A binder for this site on a DUF1877 family protein from Bacillales faces a mixed chemical problem. The surface is built largely from loops, where aromatic and other nonpolar side chains lie among acidic groups, serines and exposed backbone. The binder has to cover the greasy parts while giving partners to any polar groups it takes away from water.

Target sequence: MGMIGYLQQLPMTQLNSLIARVDELGGVIIHEPFEEEVLDIDKAWHGIHFLLNGSSFGRKEPYENVILGGTPIGADEGYGPARYLTAEQVNDVSAALAQLSSDELESRFDPAGLSAESVYPSNSDWNDEDDKEYVLSYYTAVADYYRSAASKGYGMLLYLL

Starting design, a helical minibinder of 63 residues: MNFWEKLLKQLTEEERKNVLKEVFPDAKELVEGLTPEEGGELLENSDREAEKKFFRLFWETIQ

Backbone model:
Amino acid sequence: MGMIGYLQQLPMTQLNSLIARVDELGGVIIHEPFEEEVLDIDKAWHGIHFLLNGSSFGRKEPYENVILGGTPIGADEGYGPARYLTAEQVNDVSAALAQLSSDELESRFDPAGLSAESVYPSNSDWNDEDDKEYVLSYYTAVADYYRSAASKGYGMLLYLL
Amino acid sequence: MNFWEKLLKQLTEEERKNVLKEVFPDAKELVEGLTPEEGGELLENSDREAEKKFFRLFWETIQ
């Protein structure tokens, strides 16, 4: 058990509808029918955020929005409310991620840094090659998911359960 | 240092006390006196509902 990260791309028409209807839905929006598959990134969310932003809760626009950014929507559905990104924000994220080579991101995987920043989960051994591959493979899934969303002019929902 | 202690260290002393009192309302006097290290250990050993409430309040506070 642990804090699990989720990304859900959706058309802006649906996102705007959810924003307008969130109180009517009792504040719970993540169980709505979505056409696109949700991306489950397991516990990798914090490692990805660290690699992109340079620290546990760093904020480097637009990288701050990839995992932990966005605008709150609805009630606390787990570890805080879901947060949304507009299509413009998704485009900015996708463009920025496209500029990062896999070699550059891998070079940022600094086990001492991850440990010093207490990157979730607390019991990880960041010197373990399997934990490194785990974070990097999920990053690739995240980048692909943002590219897909951007290509369709979609927004994004981000949440931790 | 565990993940929760790291979060507590992002907060001012007043913010930390207020957040912990809200998460553990039946133990306000106890949690008000905790260091970030002690609070982190408390949260590490707390149930999922306490963890969820803490993380929401933390994020609202640093926004």

All structures and binding effects described here are computed, and none is measured. Each trial mutates the incumbent, the best design so far, and is compared with it.

## Trial 1: position 56

Does mutating binder arginine 56 to serine raise, lower or preserve predicted binding? It raises it greatly, and the mutant becomes the incumbent. Arg56, in helix 5, lies against target Asp76 and Gly80 and forms a salt bridge with the aspartate. Serine instead hydrogen bonds to Asp76 and to the backbone of target Gly78 and Gly80. Glycine leaves its backbone accessible, so a short hydroxyl side chain probably fits this loop better than a long charged one.

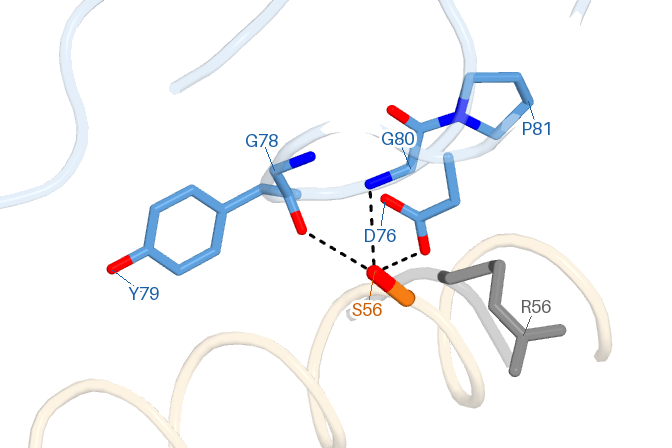
Arginine 56 (gray) to serine (orange), with target Asp76, Gly78, Tyr79 and Gly80 in blue. These views use one predicted model apiece and draw its polar contacts as dashes; some don't hold up in repeat predictions, and the text doesn't count them.

## Trial 2: position 59

Is predicted binding impaired by mutating binder tryptophan 59 to glutamine? Yes, it is impaired, and the incumbent stays. Trp59, in helix 5, rests on target Phe57 and Leu68. Glutamine only grazes target Tyr79 and Gly80, and binder Ser56 loses its hydrogen bond to target Gly78. A polar amide seems a poor match for the nonpolar patch that the ring covers.

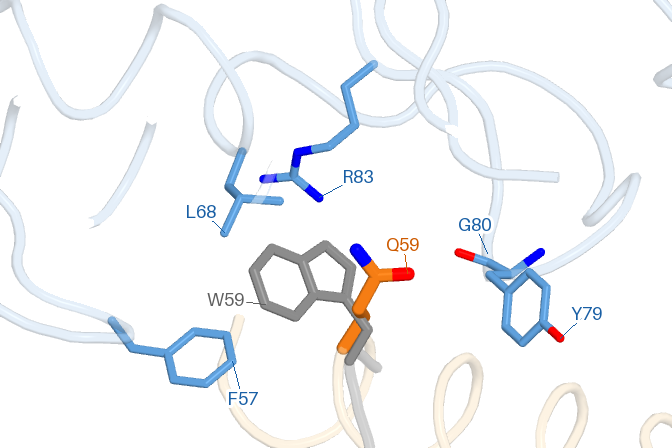
Tryptophan 59 to glutamine, with target Phe57, Leu68, Tyr79 and Gly80.

## Trial 3: position 52

Which way does predicted binding move on mutating binder lysine 52 to asparagine? Sharply downward, so lysine stays. Both side chains reach from helix 5 to target Gly78 and Tyr79, and asparagine even adds a hydrogen bond to the tyrosine. Elsewhere, binder Glu44 loses its hydrogen bond to target Ser122. These small changes do not readily explain so large a drop.

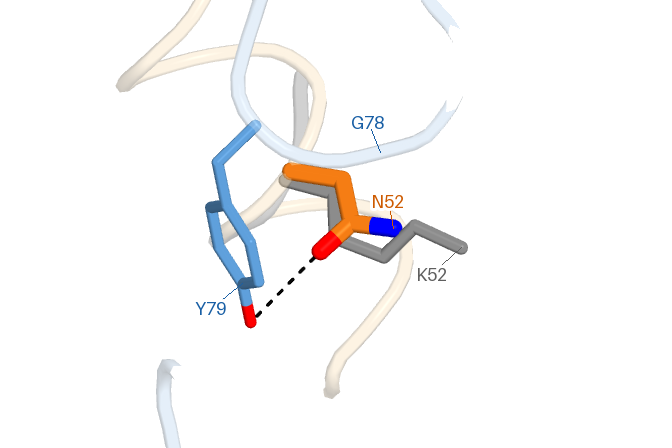
Lysine 52 to asparagine, with target Gly78 and Tyr79.

## Trial 4: position 3

Should binder phenylalanine 3 to valine count as a gain-of-binding mutation? No, it is predicted to lose binding heavily and is discarded. Phe3, in helix 1, nestles among target Met3, Trp45, His46 and Tyr120, while its backbone hydrogen bonds to target Ser122. The valine mutant cannot be placed reliably on the target. Presumably a small branched side chain cannot fill this largely aromatic pocket.

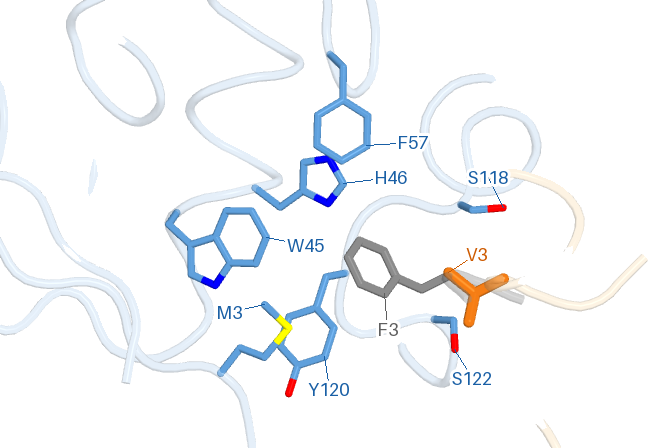
Phenylalanine 3 to valine, with target Met3, Trp45, His46 and Tyr120.

## Trial 5: position 4

Is predicted binding increased, decreased or unchanged by mutating binder tryptophan 4 to phenylalanine? Greatly decreased, and tryptophan is kept. Trp4, in helix 1, leans on target Met3, whereas phenylalanine finds no lasting contact. Being aromatic is apparently not enough, and the reach of the larger indole ring may be what matters.

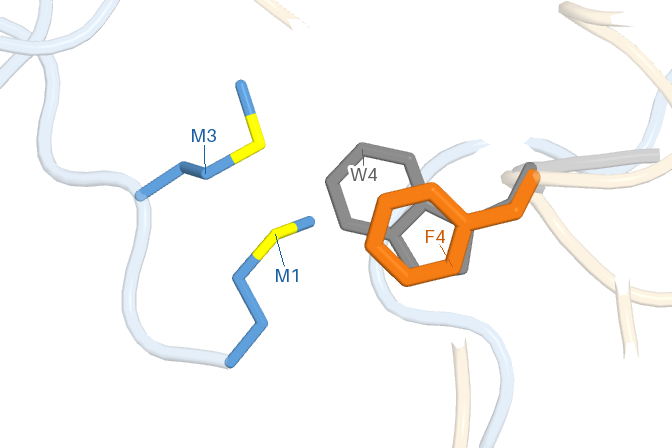
Tryptophan 4 to phenylalanine, with target Met1 and Met3.

## Trial 6: position 7

Does mutating binder leucine 7 to valine raise, lower or preserve modelled binding? It raises it, and Val7 joins the incumbent. Either residue touches target Phe57 from helix 1. With valine, binder Phe3 and Lys6 also reach that ring and Lys6 meets target Ser56, although binder Trp59 loses touch with Phe57. The shorter side chain may let helix 1 settle closer.

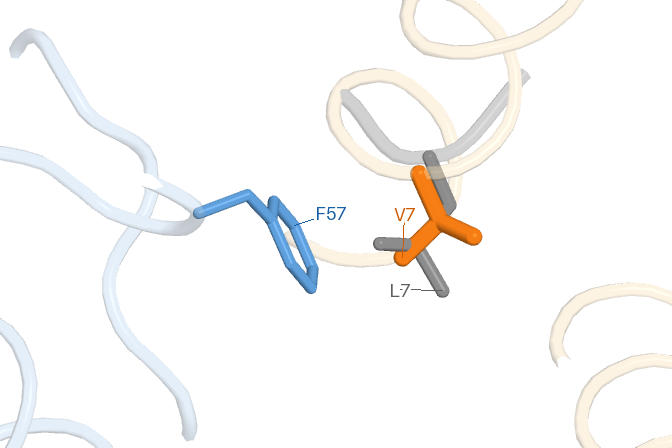
Leucine 7 to valine, with target Phe57.

## Trial 7: position 7

Is predicted binding impaired by mutating binder valine 7 to phenylalanine? Yes, severely, so valine stays. Val7 sits against target Phe57, but the mutant has no dependable bound arrangement. With valine ahead of leucine and phenylalanine far behind, the likely explanation is limited room.

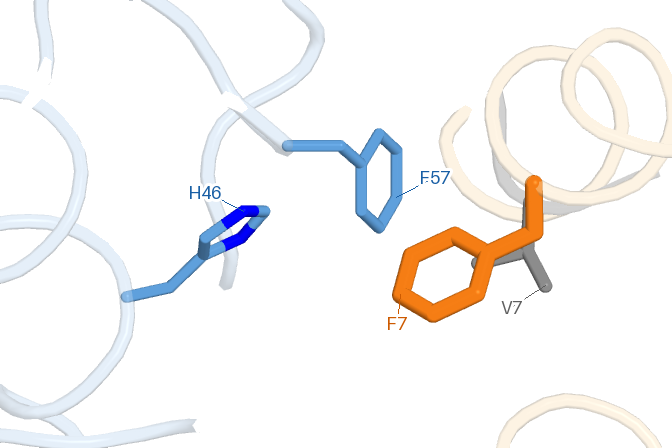
Valine 7 to phenylalanine, with target His46 and Phe57.

## Trial 8: positions 1 and 16

Which way does predicted binding move on mutating binder methionine 1 to phenylalanine together with arginine 16 to alanine? Upward, and both mutations are carried forward. At the binder's N-terminus, Met1 offers only a backbone hydrogen bond to target Ser118. Phe1 lies against target Ser115, Ser118, Ser122, Asn123, Ser124 and Trp126, with its backbone hydrogen bonded to Asn123. Position 16, in helix 2, makes no stable contact before or after. The new ring is the likelier contributor, but neither mutation is tested alone.

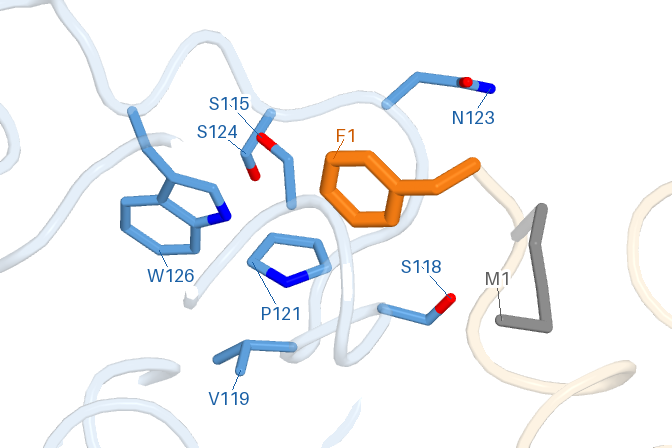
Methionine 1 to phenylalanine, with target Ser115, Ser118, Asn123, Ser124 and Trp126.

## Trial 9: position 56

Should binder serine 56 to lysine count as a gain-of-binding mutation? No, it is predicted to lose binding, and serine remains. Lysine touches target Asp76 but lacks serine's hydrogen bonds to that residue and to the Gly80 backbone. Binder Trp59 regains contact with target Phe57, evidently without compensating. As with arginine, a long positive side chain seems less useful here than close hydrogen bonding, despite the nearby acid.

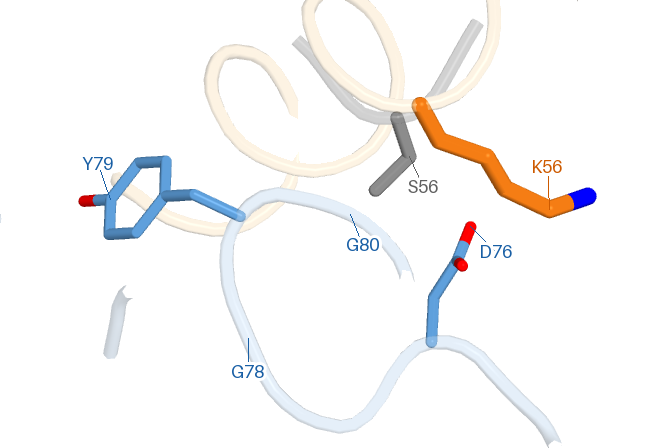
Serine 56 to lysine, with target Asp76, Gly78, Tyr79 and Gly80.

## Trial 10: position 59

Is predicted binding increased, decreased or unchanged by mutating binder tryptophan 59 to methionine? Increased, and Met59 enters the incumbent. Tryptophan at this stage rests only on target Leu68, and methionine merely brushes target Leu68 and Arg83, so the contacts do not explain the gain. Given the glutamine result in an earlier incumbent, the position may prefer nonpolar character without needing a bulky ring.

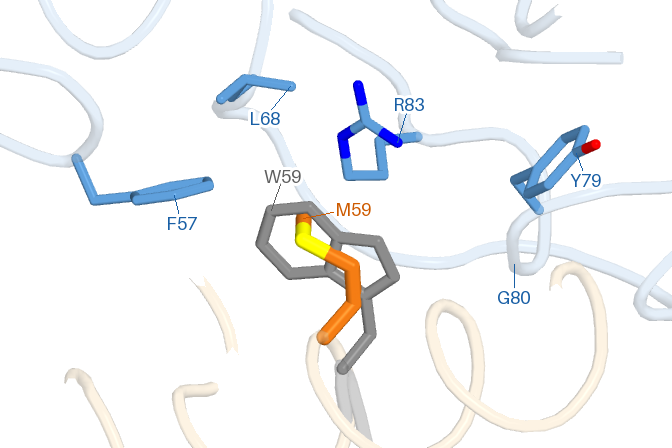
Tryptophan 59 to methionine, with target Phe57, Leu68 and Arg83.

## Trial 11: positions 1 and 3

Does mutating binder phenylalanine 1 to leucine along with phenylalanine 3 to valine raise, lower or preserve predicted binding? It lowers it greatly, and neither mutation is kept. The pair removes the ring beside target Asn123 and Trp126 and the ring beside target Trp45 and Tyr120, and no trustworthy placement results. Valine at position 3 is already very damaging alone in trial 4, so the effect of leucine cannot be read.

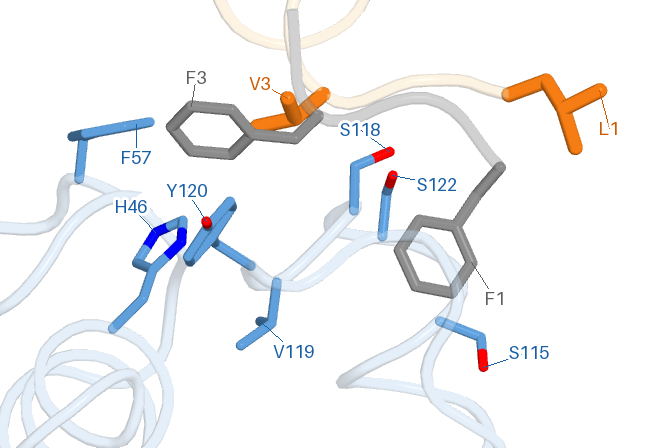
Phenylalanine 1 to leucine and phenylalanine 3 to valine, with target His46, Phe57, Ser118, Tyr120 and Ser122.

## Trial 12: position 62

Is predicted binding impaired by mutating binder isoleucine 62 to methionine? No, it is roughly preserved, and the incumbent stands. Ile62, at the end of helix 5, hydrogen bonds through its backbone to target Arg59, which methionine only skims. Neither that bond nor the exact side chain appears to matter much.

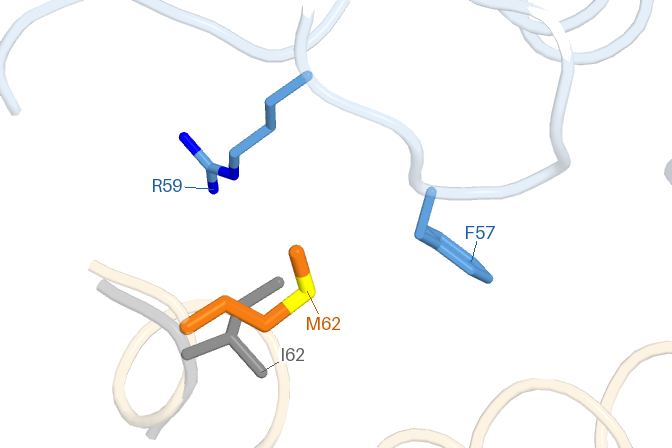
Isoleucine 62 to methionine, with target Phe57 and Arg59.

## Trial 13: position 10

Which way does modelled binding move on mutating binder glutamine 10 to lysine? Steeply downward, so glutamine stays. Lysine keeps this helix 1 position's contact with target Phe57 and adds a salt bridge to target Glu117, while binder Phe55 also reaches Phe57. However, binder Phe1 loses its contacts with target Ser115 and Ser118 and its backbone-to-backbone hydrogen bond with Asn123. The new charge pair may come at the cost of a well-seated N-terminus.

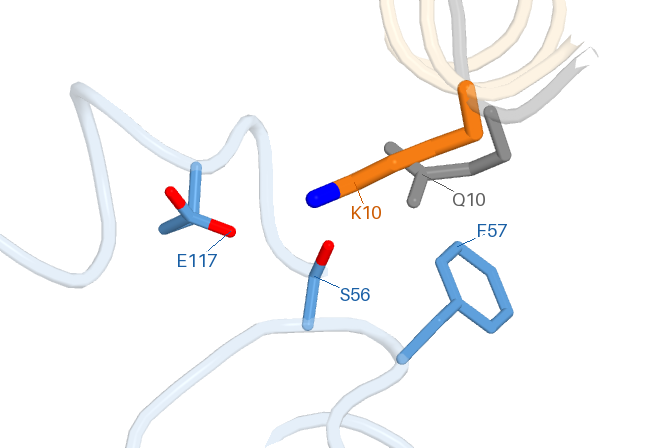
Glutamine 10 to lysine, with target Ser56, Phe57 and Glu117.

## Trial 14: position 3

Should binder phenylalanine 3 to valine count as a gain-of-binding mutation in the present incumbent? No, the predicted loss is again large, and Phe3 is retained. Its ring now touches target Met3, Trp45, His46, Phe57 and Tyr120, whereas the valine mutant's position on the target is uncertain. The improvements since trial 4 apparently cannot replace this anchor.

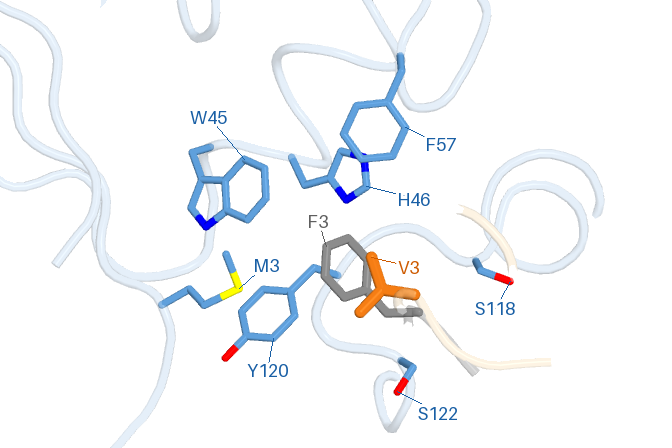
Phenylalanine 3 to valine, with target Met3, Trp45, His46, Phe57 and Tyr120.

## Trial 15: position 10

Is predicted binding increased, decreased or unchanged by mutating binder glutamine 10 to tyrosine? Strongly decreased, and the incumbent holds. Gln10 lies against target Phe57, and tyrosine yields no reliable complex whose contacts could be compared. Since lysine also fares badly, the site may suit a neutral side chain of moderate size.

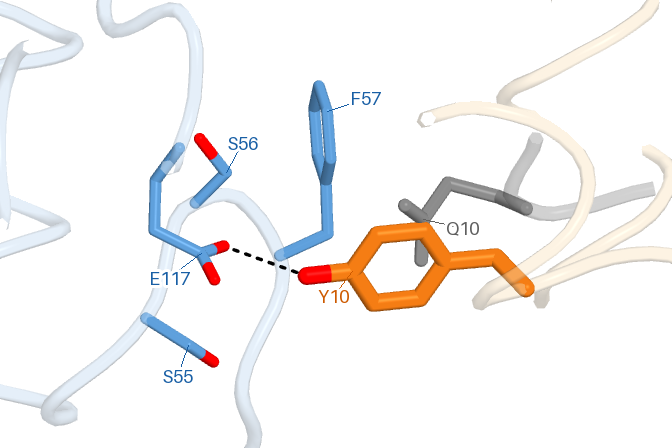
Glutamine 10 to tyrosine, with target Ser55, Ser56, Phe57 and Glu117.

## Trial 16: position 6

Does mutating binder lysine 6 to tyrosine raise, lower or preserve predicted binding? It lowers it greatly, so lysine stays. Lys6, in helix 1, touches target Ser56, Glu117 and Ser118 and forms a salt bridge with Glu117. Tyrosine keeps these neighbours and adds target Phe57, but trades the salt bridge for a hydrogen bond. Binder Arg48, Phe55 and Met59 gain contacts, while binder Phe1, Gln10 and Ser56 lose links to target Trp126, Phe57 and Gly78, respectively. The missing charge pair, the wider rearrangement or both may be responsible.

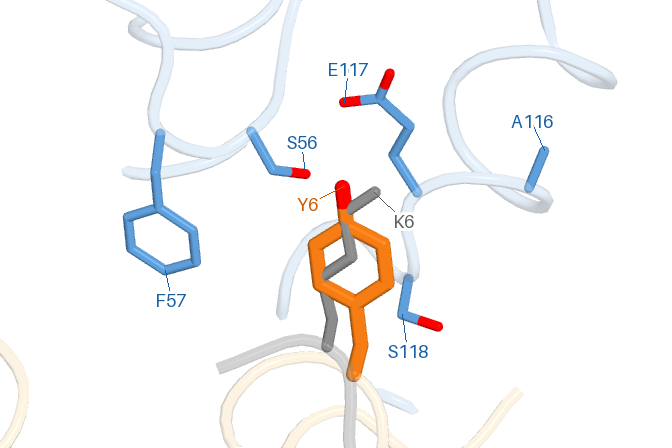
Lysine 6 to tyrosine, with target Ser56, Phe57, Glu117 and Ser118.

## Trial 17: position 44

Is predicted binding impaired by mutating binder glutamate 44 to leucine? No, it is about the same, and the incumbent is kept. Glu44, in helix 4, hydrogen bonds to target Ser122, while leucine makes only glancing contact with target Ser122 and Asn123. The bond seems dispensable, which makes its loss an unlikely explanation for trial 3.

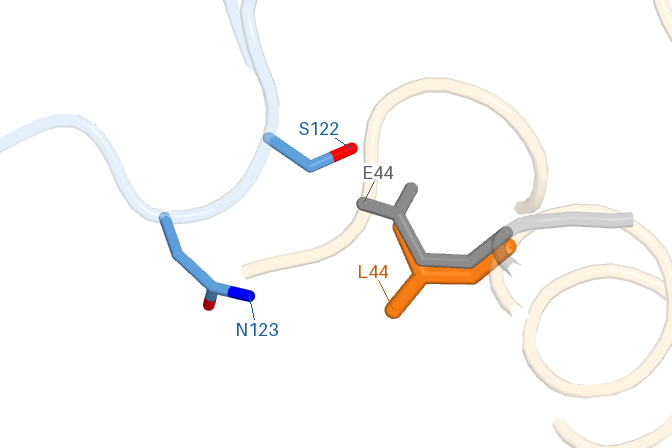
Glutamate 44 to leucine, with target Ser122 and Asn123.

## What this target wants

The best design carries methionine 1 to phenylalanine, leucine 7 to valine, arginine 16 to alanine, arginine 56 to serine and tryptophan 59 to methionine. It is predicted to bind far better than the starting design, and its interface is modelled with confidence.

Final sequence: FNFWEKVLKQLTEEEAKNVLKEVFPDAKELVEGLTPEEGGELLENSDREAEKKFFSLFMETIQ

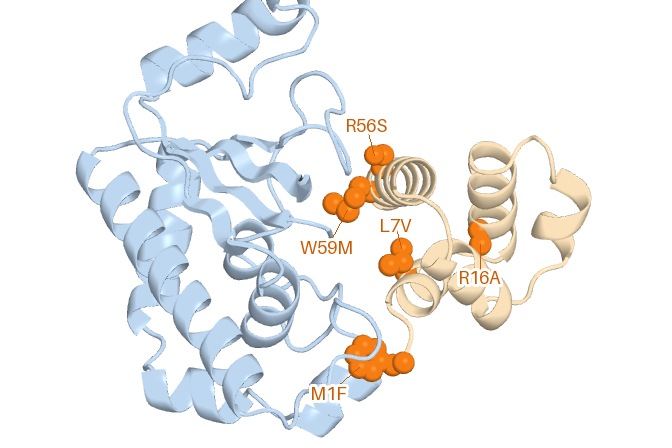
The whole final complex, with the target pale blue, the binder pale orange and the side chains that differ from the start as orange spheres.

The predictions favor an interface carried by the binder's N-terminus, helix 1 and helix 5. Helix 1 does best with Phe3 in the pocket around target Trp45, His46 and Tyr120, Trp4 on target Met3, and a positive Lys6 paired with target Glu117. Beside target Phe57, a compact Val7 and a neutral Gln10 are preferred. Phe1 adds broad contact around target Asn123 and Trp126, although its benefit is seen only together with Ala16.

On helix 5, the predictions favor a small hydrogen-bonding serine at 56 against the target loop from Asp76 to Gly80, lysine over asparagine at 52, and a flexible, nonpolar methionine at 59. Binder Phe55 and Phe58 supply further nonpolar contact but are untested, while positions 44 and 62 tolerate the substitutions tried.

The changes to avoid, by these predictions, are shrinking the aromatic side chains at binder positions 3 and 4, adding large rings at 6, 7 or 10, placing long positive side chains at 10 or 56, and putting a polar amide at 59. A nearby acid on the target is not reason enough to add a positive charge, since a salt bridge seems to help only where the side chain also fits.